Mutating a minibinder against a DUF4433 domain-containing protein

The target was a DUF4433 domain-containing protein from Alphaproteobacteria.

Target sequence: MKLYHYTQEIYLEKIMEDGFLRAEEIDSVIPNVVWLTSEKFVPNICRPQDHSVSPPRFSDVKFHRFVFDSRDSSIRRWAFFRRKIKGAREEIDALEGKALEMKDNPKKWYVAEVPLKVSAHESAQTDPDYNFFVEGSGAINFFAP

Starting binder, 63 residues: MTLAELERELERLERIEARLMRRADAFDPNTLFSDESDALYVAAEETAQEIREVIRRIEEARQ

Predicted complex (target, then binder):
Amino acid sequence: MKLYHYTQEIYLEKIMEDGFLRAEEIDSVIPNVVWLTSEKFVPNICRPQDHSVSPPRFSDVKFHRFVFDSRDSSIRRWAFFRRKIKGAREEIDALEGKALEMKDNPKKWYVAEVPLKVSAHESAQTDPDYNFFVEGSGAINFFAP
Amino acid sequence: MTLAELERELERLERIEARLMRRADAFDPNTLFSDESDALYVAAEETAQEIREVIRRIEEARQ
């Protein structure tokens, strides 16, 4: 099964020069991991937001995705990995709750605890049916550098 | 195991994983992890780990 790491186009050159997708810190108690998803659209939780307009909207930015295989030995389901994290229940619930508010599906999330060597990448699309976000939902940039 | 036996085992495990994932995905995607859905995703990942080991052995057998 294909898995994707989504990133903004503006980060692509730096990622390719580095040669690796590296773990992102999103919370002080959730381990730093590389985030992946099986979803075919850019996760809404990682889309940049434009708060200079009312109502707030997602910023119009281009995304790319790196393609991986779910059979990669470095990759685990988030559903499995999340059970191994000690003392982070409130933070995990907050992360997953925010994703659900934004119509993302945490049950489709995967993680790698090691840097992933860059793979083939392609243009990625945002969900055409989700053009607004809920005020106060905030973006989490864990699918981009 | 022979290569043919390894390939049959891989197909068996893939069917098990697909069934577990189908059951897990039947839960409403707009809900948090329940104890029931969580157990299905854990079982699916354990099956996926077995699949990765069988793939590794197939690759060795083809060398």

All structures and outcomes described here were computed, and none was measured in an experiment.

The first variant changed the binder's methionine 21 to lysine, and predicted binding worsened greatly. Met21, in the first helix, had rested against the target's Arg77, and with lysine there the complex could no longer be modelled reliably. Putting a positive charge beside an arginine was a plausible cause. The starting sequence remained the working design.

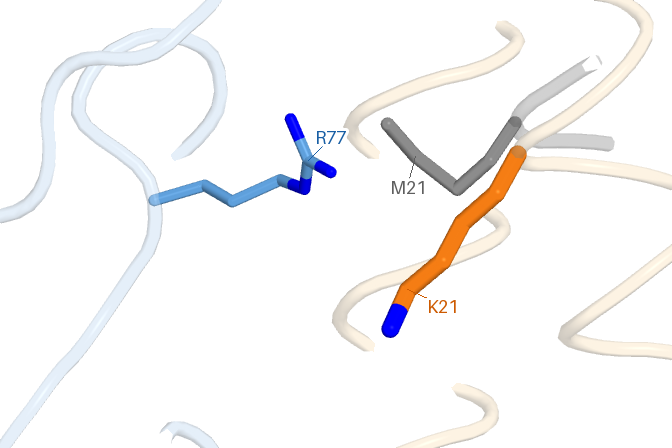
Methionine 21 to lysine near the target's Arg77, with the old side chain in gray, the new one in orange and target residues in blue. The close-ups each come from a single predicted structure, whose polar contacts are dashed; the discussion ignores those that don't recur across predictions.

Against the working design, glutamate 14 to lysine was predicted to make a better binder. This first-helix position gave up a salt bridge to the target's Arg71, which the lysine only grazed. Elsewhere the binder's Tyr41 settled against the target's Arg77, while its Asp28 and Thr31 lost hydrogen bonds to the target's Lys107. The contacts did not readily explain the gain, but Lys14 was carried forward.

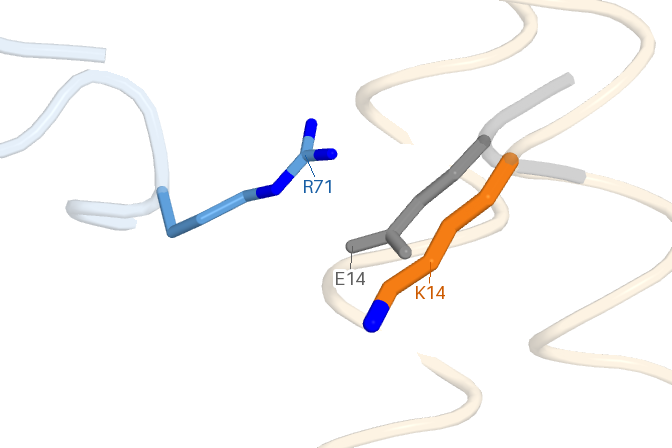
Glutamate 14 to lysine, with the target's Arg71.

Serine 37 to glutamate rendered the binder less sticky toward the target in the model. Ser37, in the second helix, had only brushed the target's Lys107. Glutamate lay against that lysine and formed a salt bridge, and the binder's Asp28 and Thr31 regained their hydrogen bonds to it. These added contacts left the decline unexplained, and serine stayed.

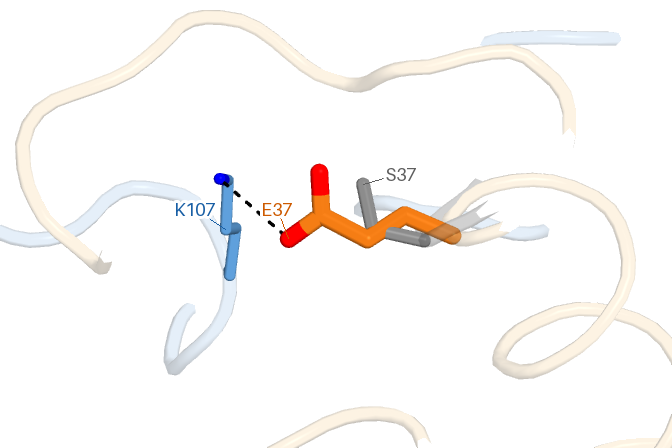
Serine 37 to glutamate, with the target's Lys107.

With serine 37 to alanine, the binder was expected to bind less readily. Alanine had no lasting contact with the target. The binder's Thr31 lost its backbone hydrogen bond to the target's Lys107, and its Tyr41 and Glu45 stopped packing against the target's Arg77, although Glu45 gained a salt bridge there. Since both replacements fared worse, a small polar side chain may have suited this position, and Ser37 was kept.

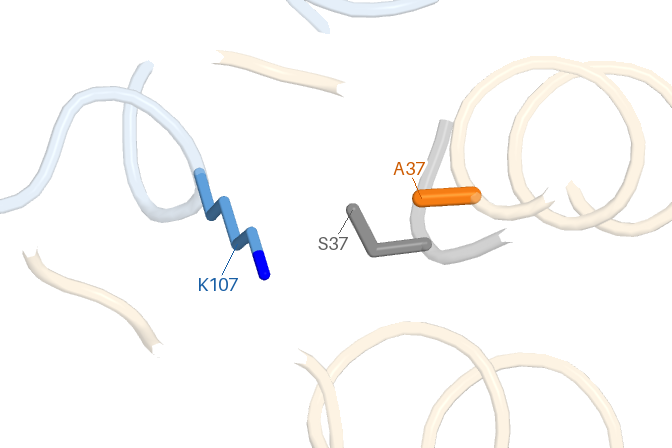
Serine 37 to alanine, with the target's Lys107.

According to the model, aspartate 28 to alanine likely diminished binding. Both residues, in the loop between the binder's helices, made only glancing contact with the target's Lys107. The binder's Thr31 gained a hydrogen bond to that lysine and its Glu45 a salt bridge to the target's Arg76, so the contacts offered no clear cause. Aspartate may have helped shape the loop, and it was retained.

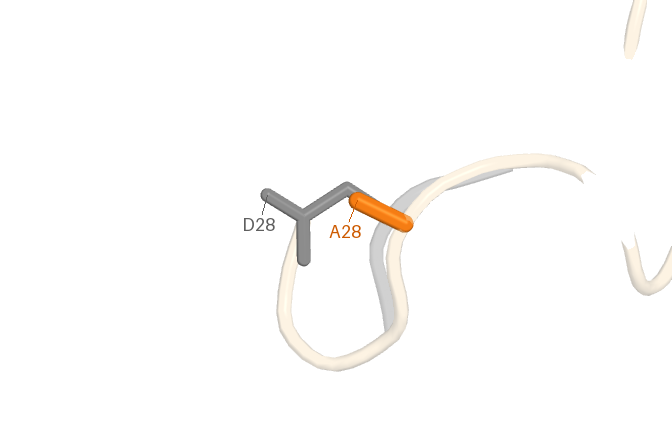
Aspartate 28 to alanine, with no target residue close enough to be drawn.

The next mutation was isoleucine 55 to leucine, and predicted binding improved. In the working design Ile55, late in the second helix, scarcely reached the target's Arg71, whereas leucine nestled against it. Leucine branches farther from the backbone, which probably let it meet the arginine's aliphatic stem more comfortably. Leu55 joined Lys14 in the working design.

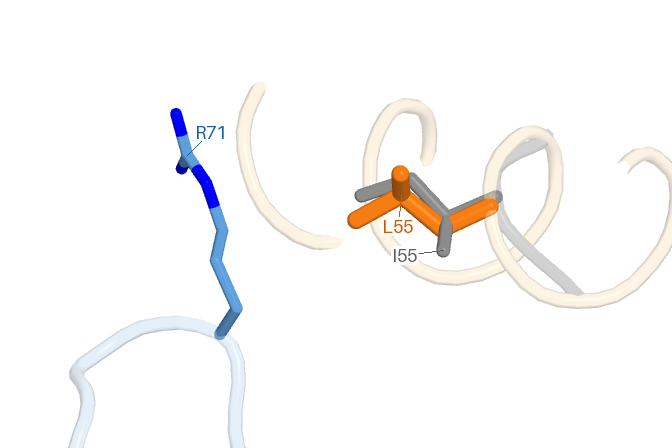
Isoleucine 55 to leucine, with the target's Arg71.

Glutamate 45 to proline was predicted to leave a much poorer binder. From the middle of the second helix, Glu45 had lain against the target's Arg76, Arg77 and Phe80 and hydrogen-bonded to the backbone of Arg77. The variant yielded no trustworthy complex. Proline lacks both the acidic group and the amide hydrogen a helix needs, so it probably disturbed the contact and its scaffold together. It was discarded.

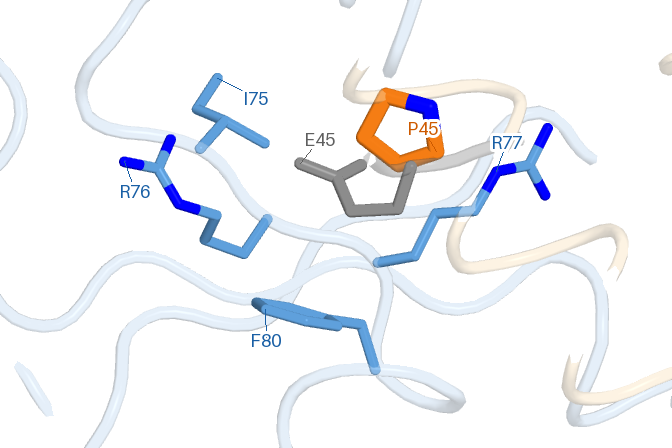
Glutamate 45 to proline, with the target's Ile75, Arg76, Arg77 and Phe80.

Arginine 52 to methionine made the modelled binder far less sticky. Arg52, in the second helix, had leaned on the target's Arg71 and hydrogen-bonded to the backbone of its Ser70, Asp72 and Ile75. Methionine touched Arg71 and Ser73 but made none of those bonds, and the binder's Leu55 also came away from Arg71. A chain of similar length apparently could not stand in for the guanidinium group, so arginine stayed.

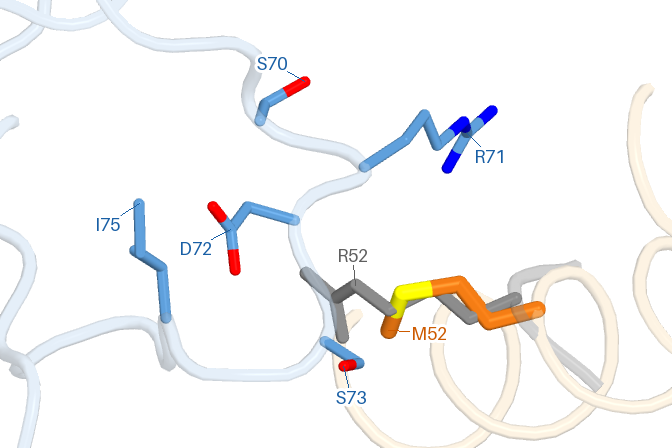
Arginine 52 to methionine, with the target's Ser70, Arg71, Asp72, Ser73 and Ile75.

Given arginine 52 to histidine, the binder was expected to bind much less readily. Histidine sat against the target's Arg71 and Ser73 and hydrogen-bonded to the backbone of Arg71, but the original bonds to that loop were gone, as was the packing of the binder's Leu55. The ring seemed too short to engage the loop as arginine had, and it was not kept.

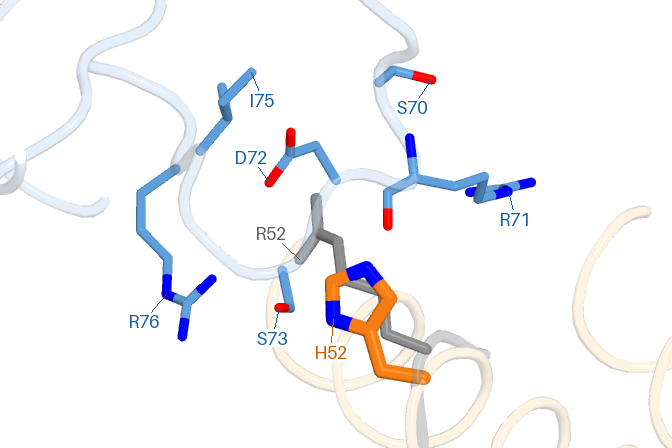
Arginine 52 to histidine, with the target's Ser70, Arg71, Asp72, Ser73, Ile75 and Arg76.

By the model's account, phenylalanine 33 to asparagine likely weakened binding severely. Phe33 had projected from the binder's loop into a pocket lined by the target's Ala79, Arg82, Glu96, Pro106 and Lys107. Asparagine held no stable contact, and the binder's Asp38 lost its salt bridge to the target's Arg83. A small polar group presumably could not replace the ring's broad nonpolar surface. Phe33 remained.

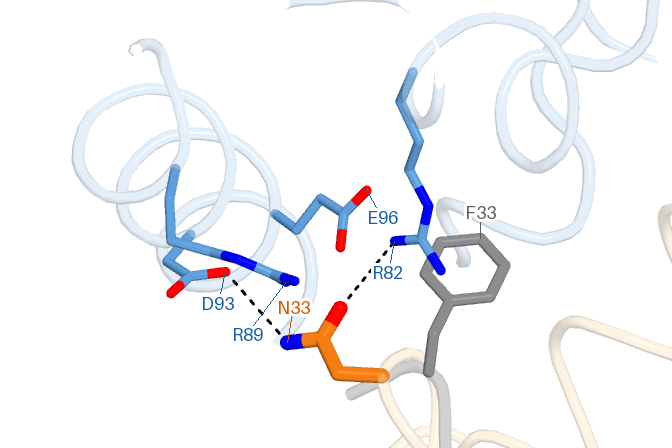
Phenylalanine 33 to asparagine, with the old binder laid onto the new pose and the target's Arg82, Arg89, Asp93 and Glu96 drawn.

Another variant took arginine 52 to phenylalanine, and predicted binding fell sharply. The ring touched only the target's Ser73, and the binder's Glu45 lost its hold on the target's Arg76 and on the backbone of Arg77. Like methionine and histidine, phenylalanine gave up the bonds to the target's Ser70, Asp72 and Ile75, which pointed to that network as the reason arginine mattered. The working design was unchanged.

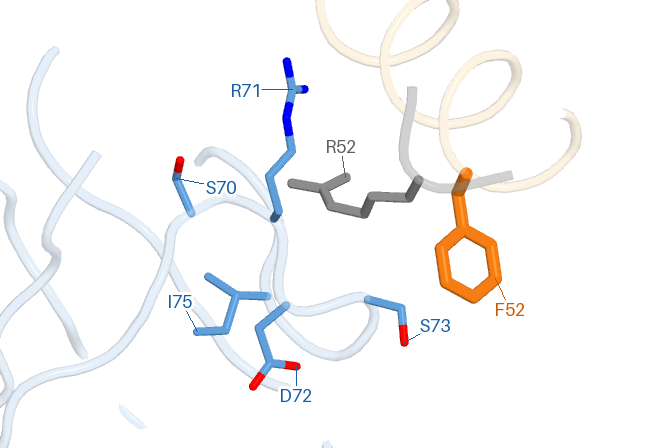
Arginine 52 to phenylalanine, with the target's Ser70, Arg71, Asp72, Ser73 and Ile75.

Relative to the working design, aspartate 38 to glutamate was predicted to give a much better binder. Asp38, early in the second helix, had formed salt bridges with the target's Arg82 and Arg83. Glutamate kept the bridge to Arg82 and lay against Arg83 instead. The extra methylene may have allowed a more relaxed pairing while adding some packing. Glu38 was carried forward with Lys14 and Leu55.

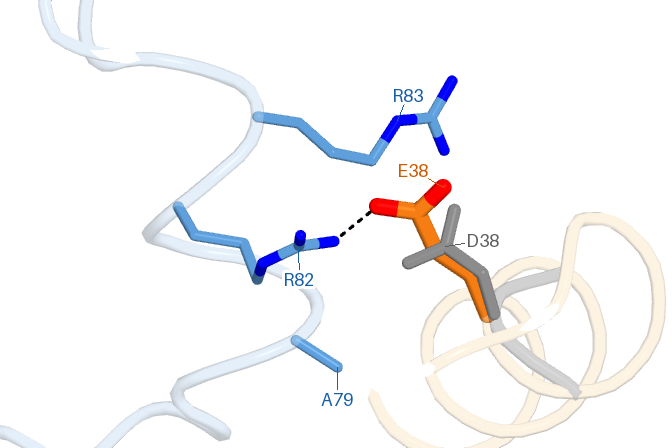
Aspartate 38 to glutamate, with the target's Ala79, Arg82 and Arg83.

Tyrosine 41 to arginine left the binder far less sticky in the calculation. Tyr41, in the second helix, had been tucked against the target's Arg77 and Lys107, and the variant found no dependable binding position. An aromatic ring can lie along such basic side chains, whereas another positive charge would probably be repelled. Tyrosine was retained.

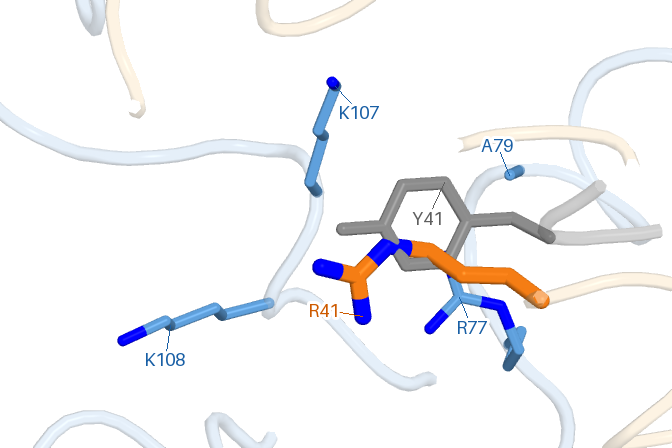
Tyrosine 41 to arginine, with the target's Arg77, Ala79, Lys107 and Lys108.

With methionine 21 to phenylalanine, the binder was expected to bind less readily. By now the binder's Met21 rested on the target's Met1, and the ring lay against the target's Arg77 instead. Taken with the lysine result, this suggested a preference for a side chain that was both flexible and uncharged. Methionine stayed.

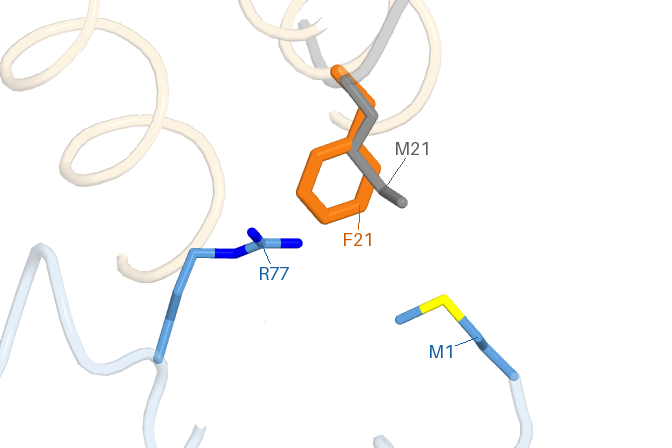
Methionine 21 to phenylalanine, with the target's Met1 and Arg77.

In the model, alanine 44 to tyrosine likely diminished binding by a wide margin. Ala44, in the second helix, had just skimmed the target's Arg77, and with tyrosine no convincing complex emerged. That light contact had probably reflected a narrow gap with too little room for a ring. The mutation was dropped.

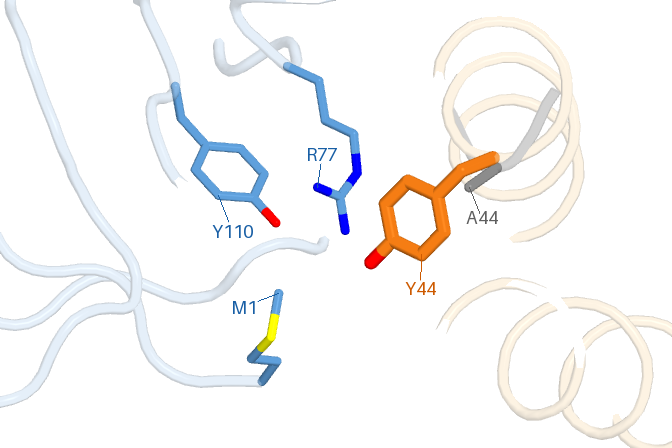
Alanine 44 to tyrosine, with the variant laid onto the earlier design's pose and the target's Met1, Arg77 and Tyr110 drawn.

Then came leucine 32 to tryptophan, and predicted binding held about level. From the binder's loop, Leu32 had touched the target's Glu96 and Leu100. Tryptophan kept those contacts and spread onto the target's Asp93 and Gly97, while the binder's Pro29 met the target's Asn105. Covering this partly acidic surface apparently brought no net benefit, so leucine remained.

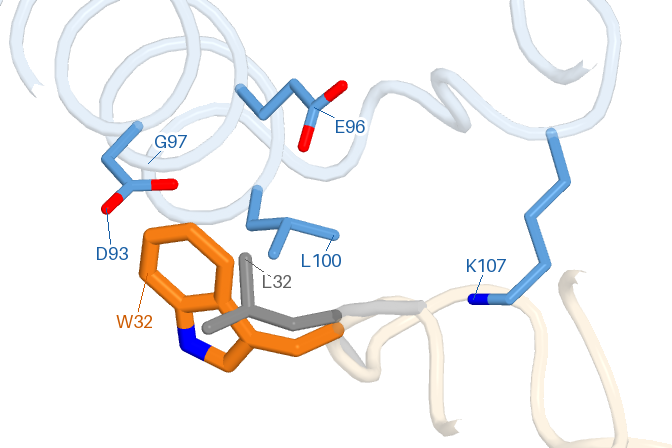
Leucine 32 to tryptophan, with the target's Asp93, Glu96, Gly97, Leu100 and Lys107.

Phenylalanine 33 to isoleucine was predicted to produce a far poorer binder. Isoleucine still reached the target's Arg82, Pro106 and Lys107 but lost its Trp78, Ala79 and Glu96. The binder's Glu45 also stopped packing against the target's Arg77, and its Glu46 against the target's Phe80. Together with the asparagine variant, this implied that the pocket needed the ring's size and shape as well as its hydrophobicity. Phe33 was kept.

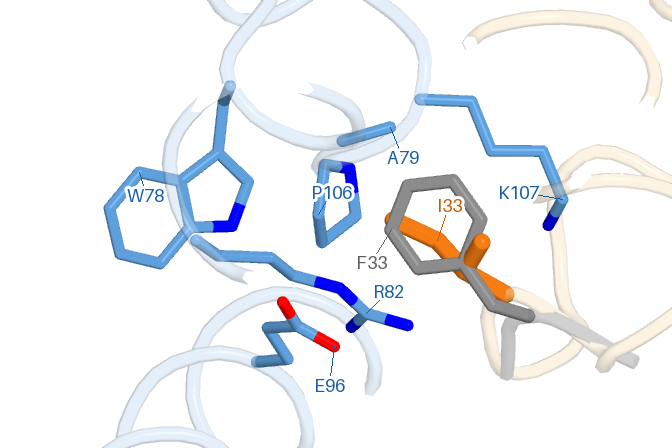
Phenylalanine 33 to isoleucine, with the target's Trp78, Ala79, Arg82, Glu96, Pro106 and Lys107.

Glutamate 46 to arginine rendered the modelled binder about as sticky as before. At this second-helix position both side chains lay against the target's Phe80, although arginine brought a like charge near the target's Arg83. The contact probably relied on the aliphatic stem the two share. Glu46 stayed.

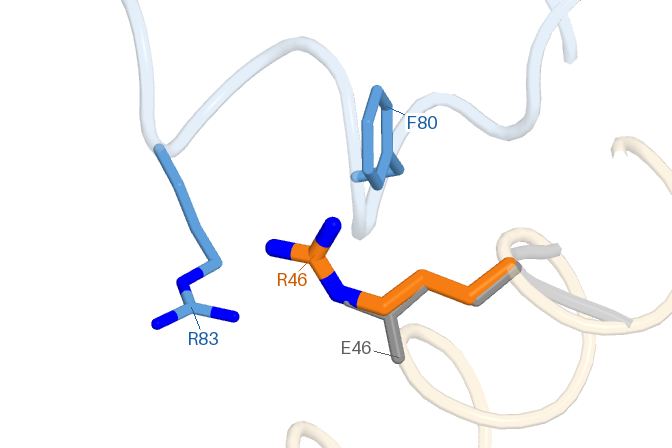
Glutamate 46 to arginine, with the target's Phe80 and Arg83.

The best design thus carried glutamate 14 to lysine, aspartate 38 to glutamate and isoleucine 55 to leucine. Its interface was modelled with confidence, and it was predicted to bind far better than the starting binder.

Final binder: MTLAELERELERLKRIEARLMRRADAFDPNTLFSDESEALYVAAEETAQEIREVLRRIEEARQ

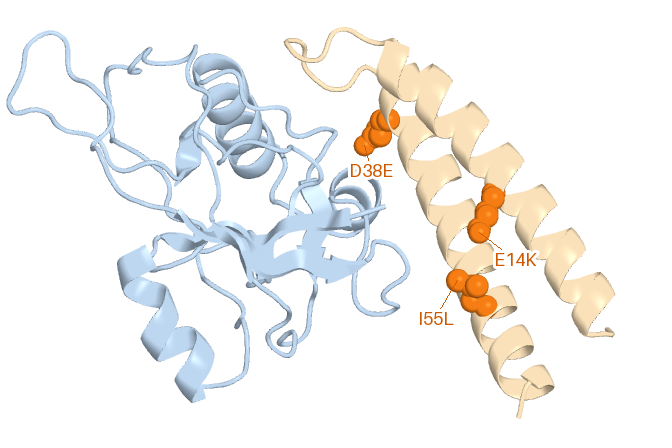
The whole final complex, with the target in pale blue, the binder in pale orange and the side chains that differ from the start as orange spheres.

For this arginine- and lysine-rich surface, the predictions favored a binder with Phe33 filling the pocket beside the target's Pro106, Arg52 hydrogen-bonding to the target's backbone from Ser70 to Ile75, and Tyr41 and Glu45 lying against the target's Arg77. They preferred the longer acid at binder position 38, facing the target's Arg82 and Arg83, and leucine at binder position 55, against the target's Arg71. Around that core they favored the binder's flexible Met21, small Ser37 and Ala44, loop residue Asp28 and, for unclear reasons, Lys14. Binder positions 32 and 46 tolerated the replacements tried.

The predictions argued against positive charge at binder positions 21 and 41, bulk at 44, proline at 45, and every substitute tried for Phe33 or Arg52. They also gave no reason to chase salt bridges for their own sake, since predicted binding fell when one was added at position 37 and rose when one was given up at position 14 or 38.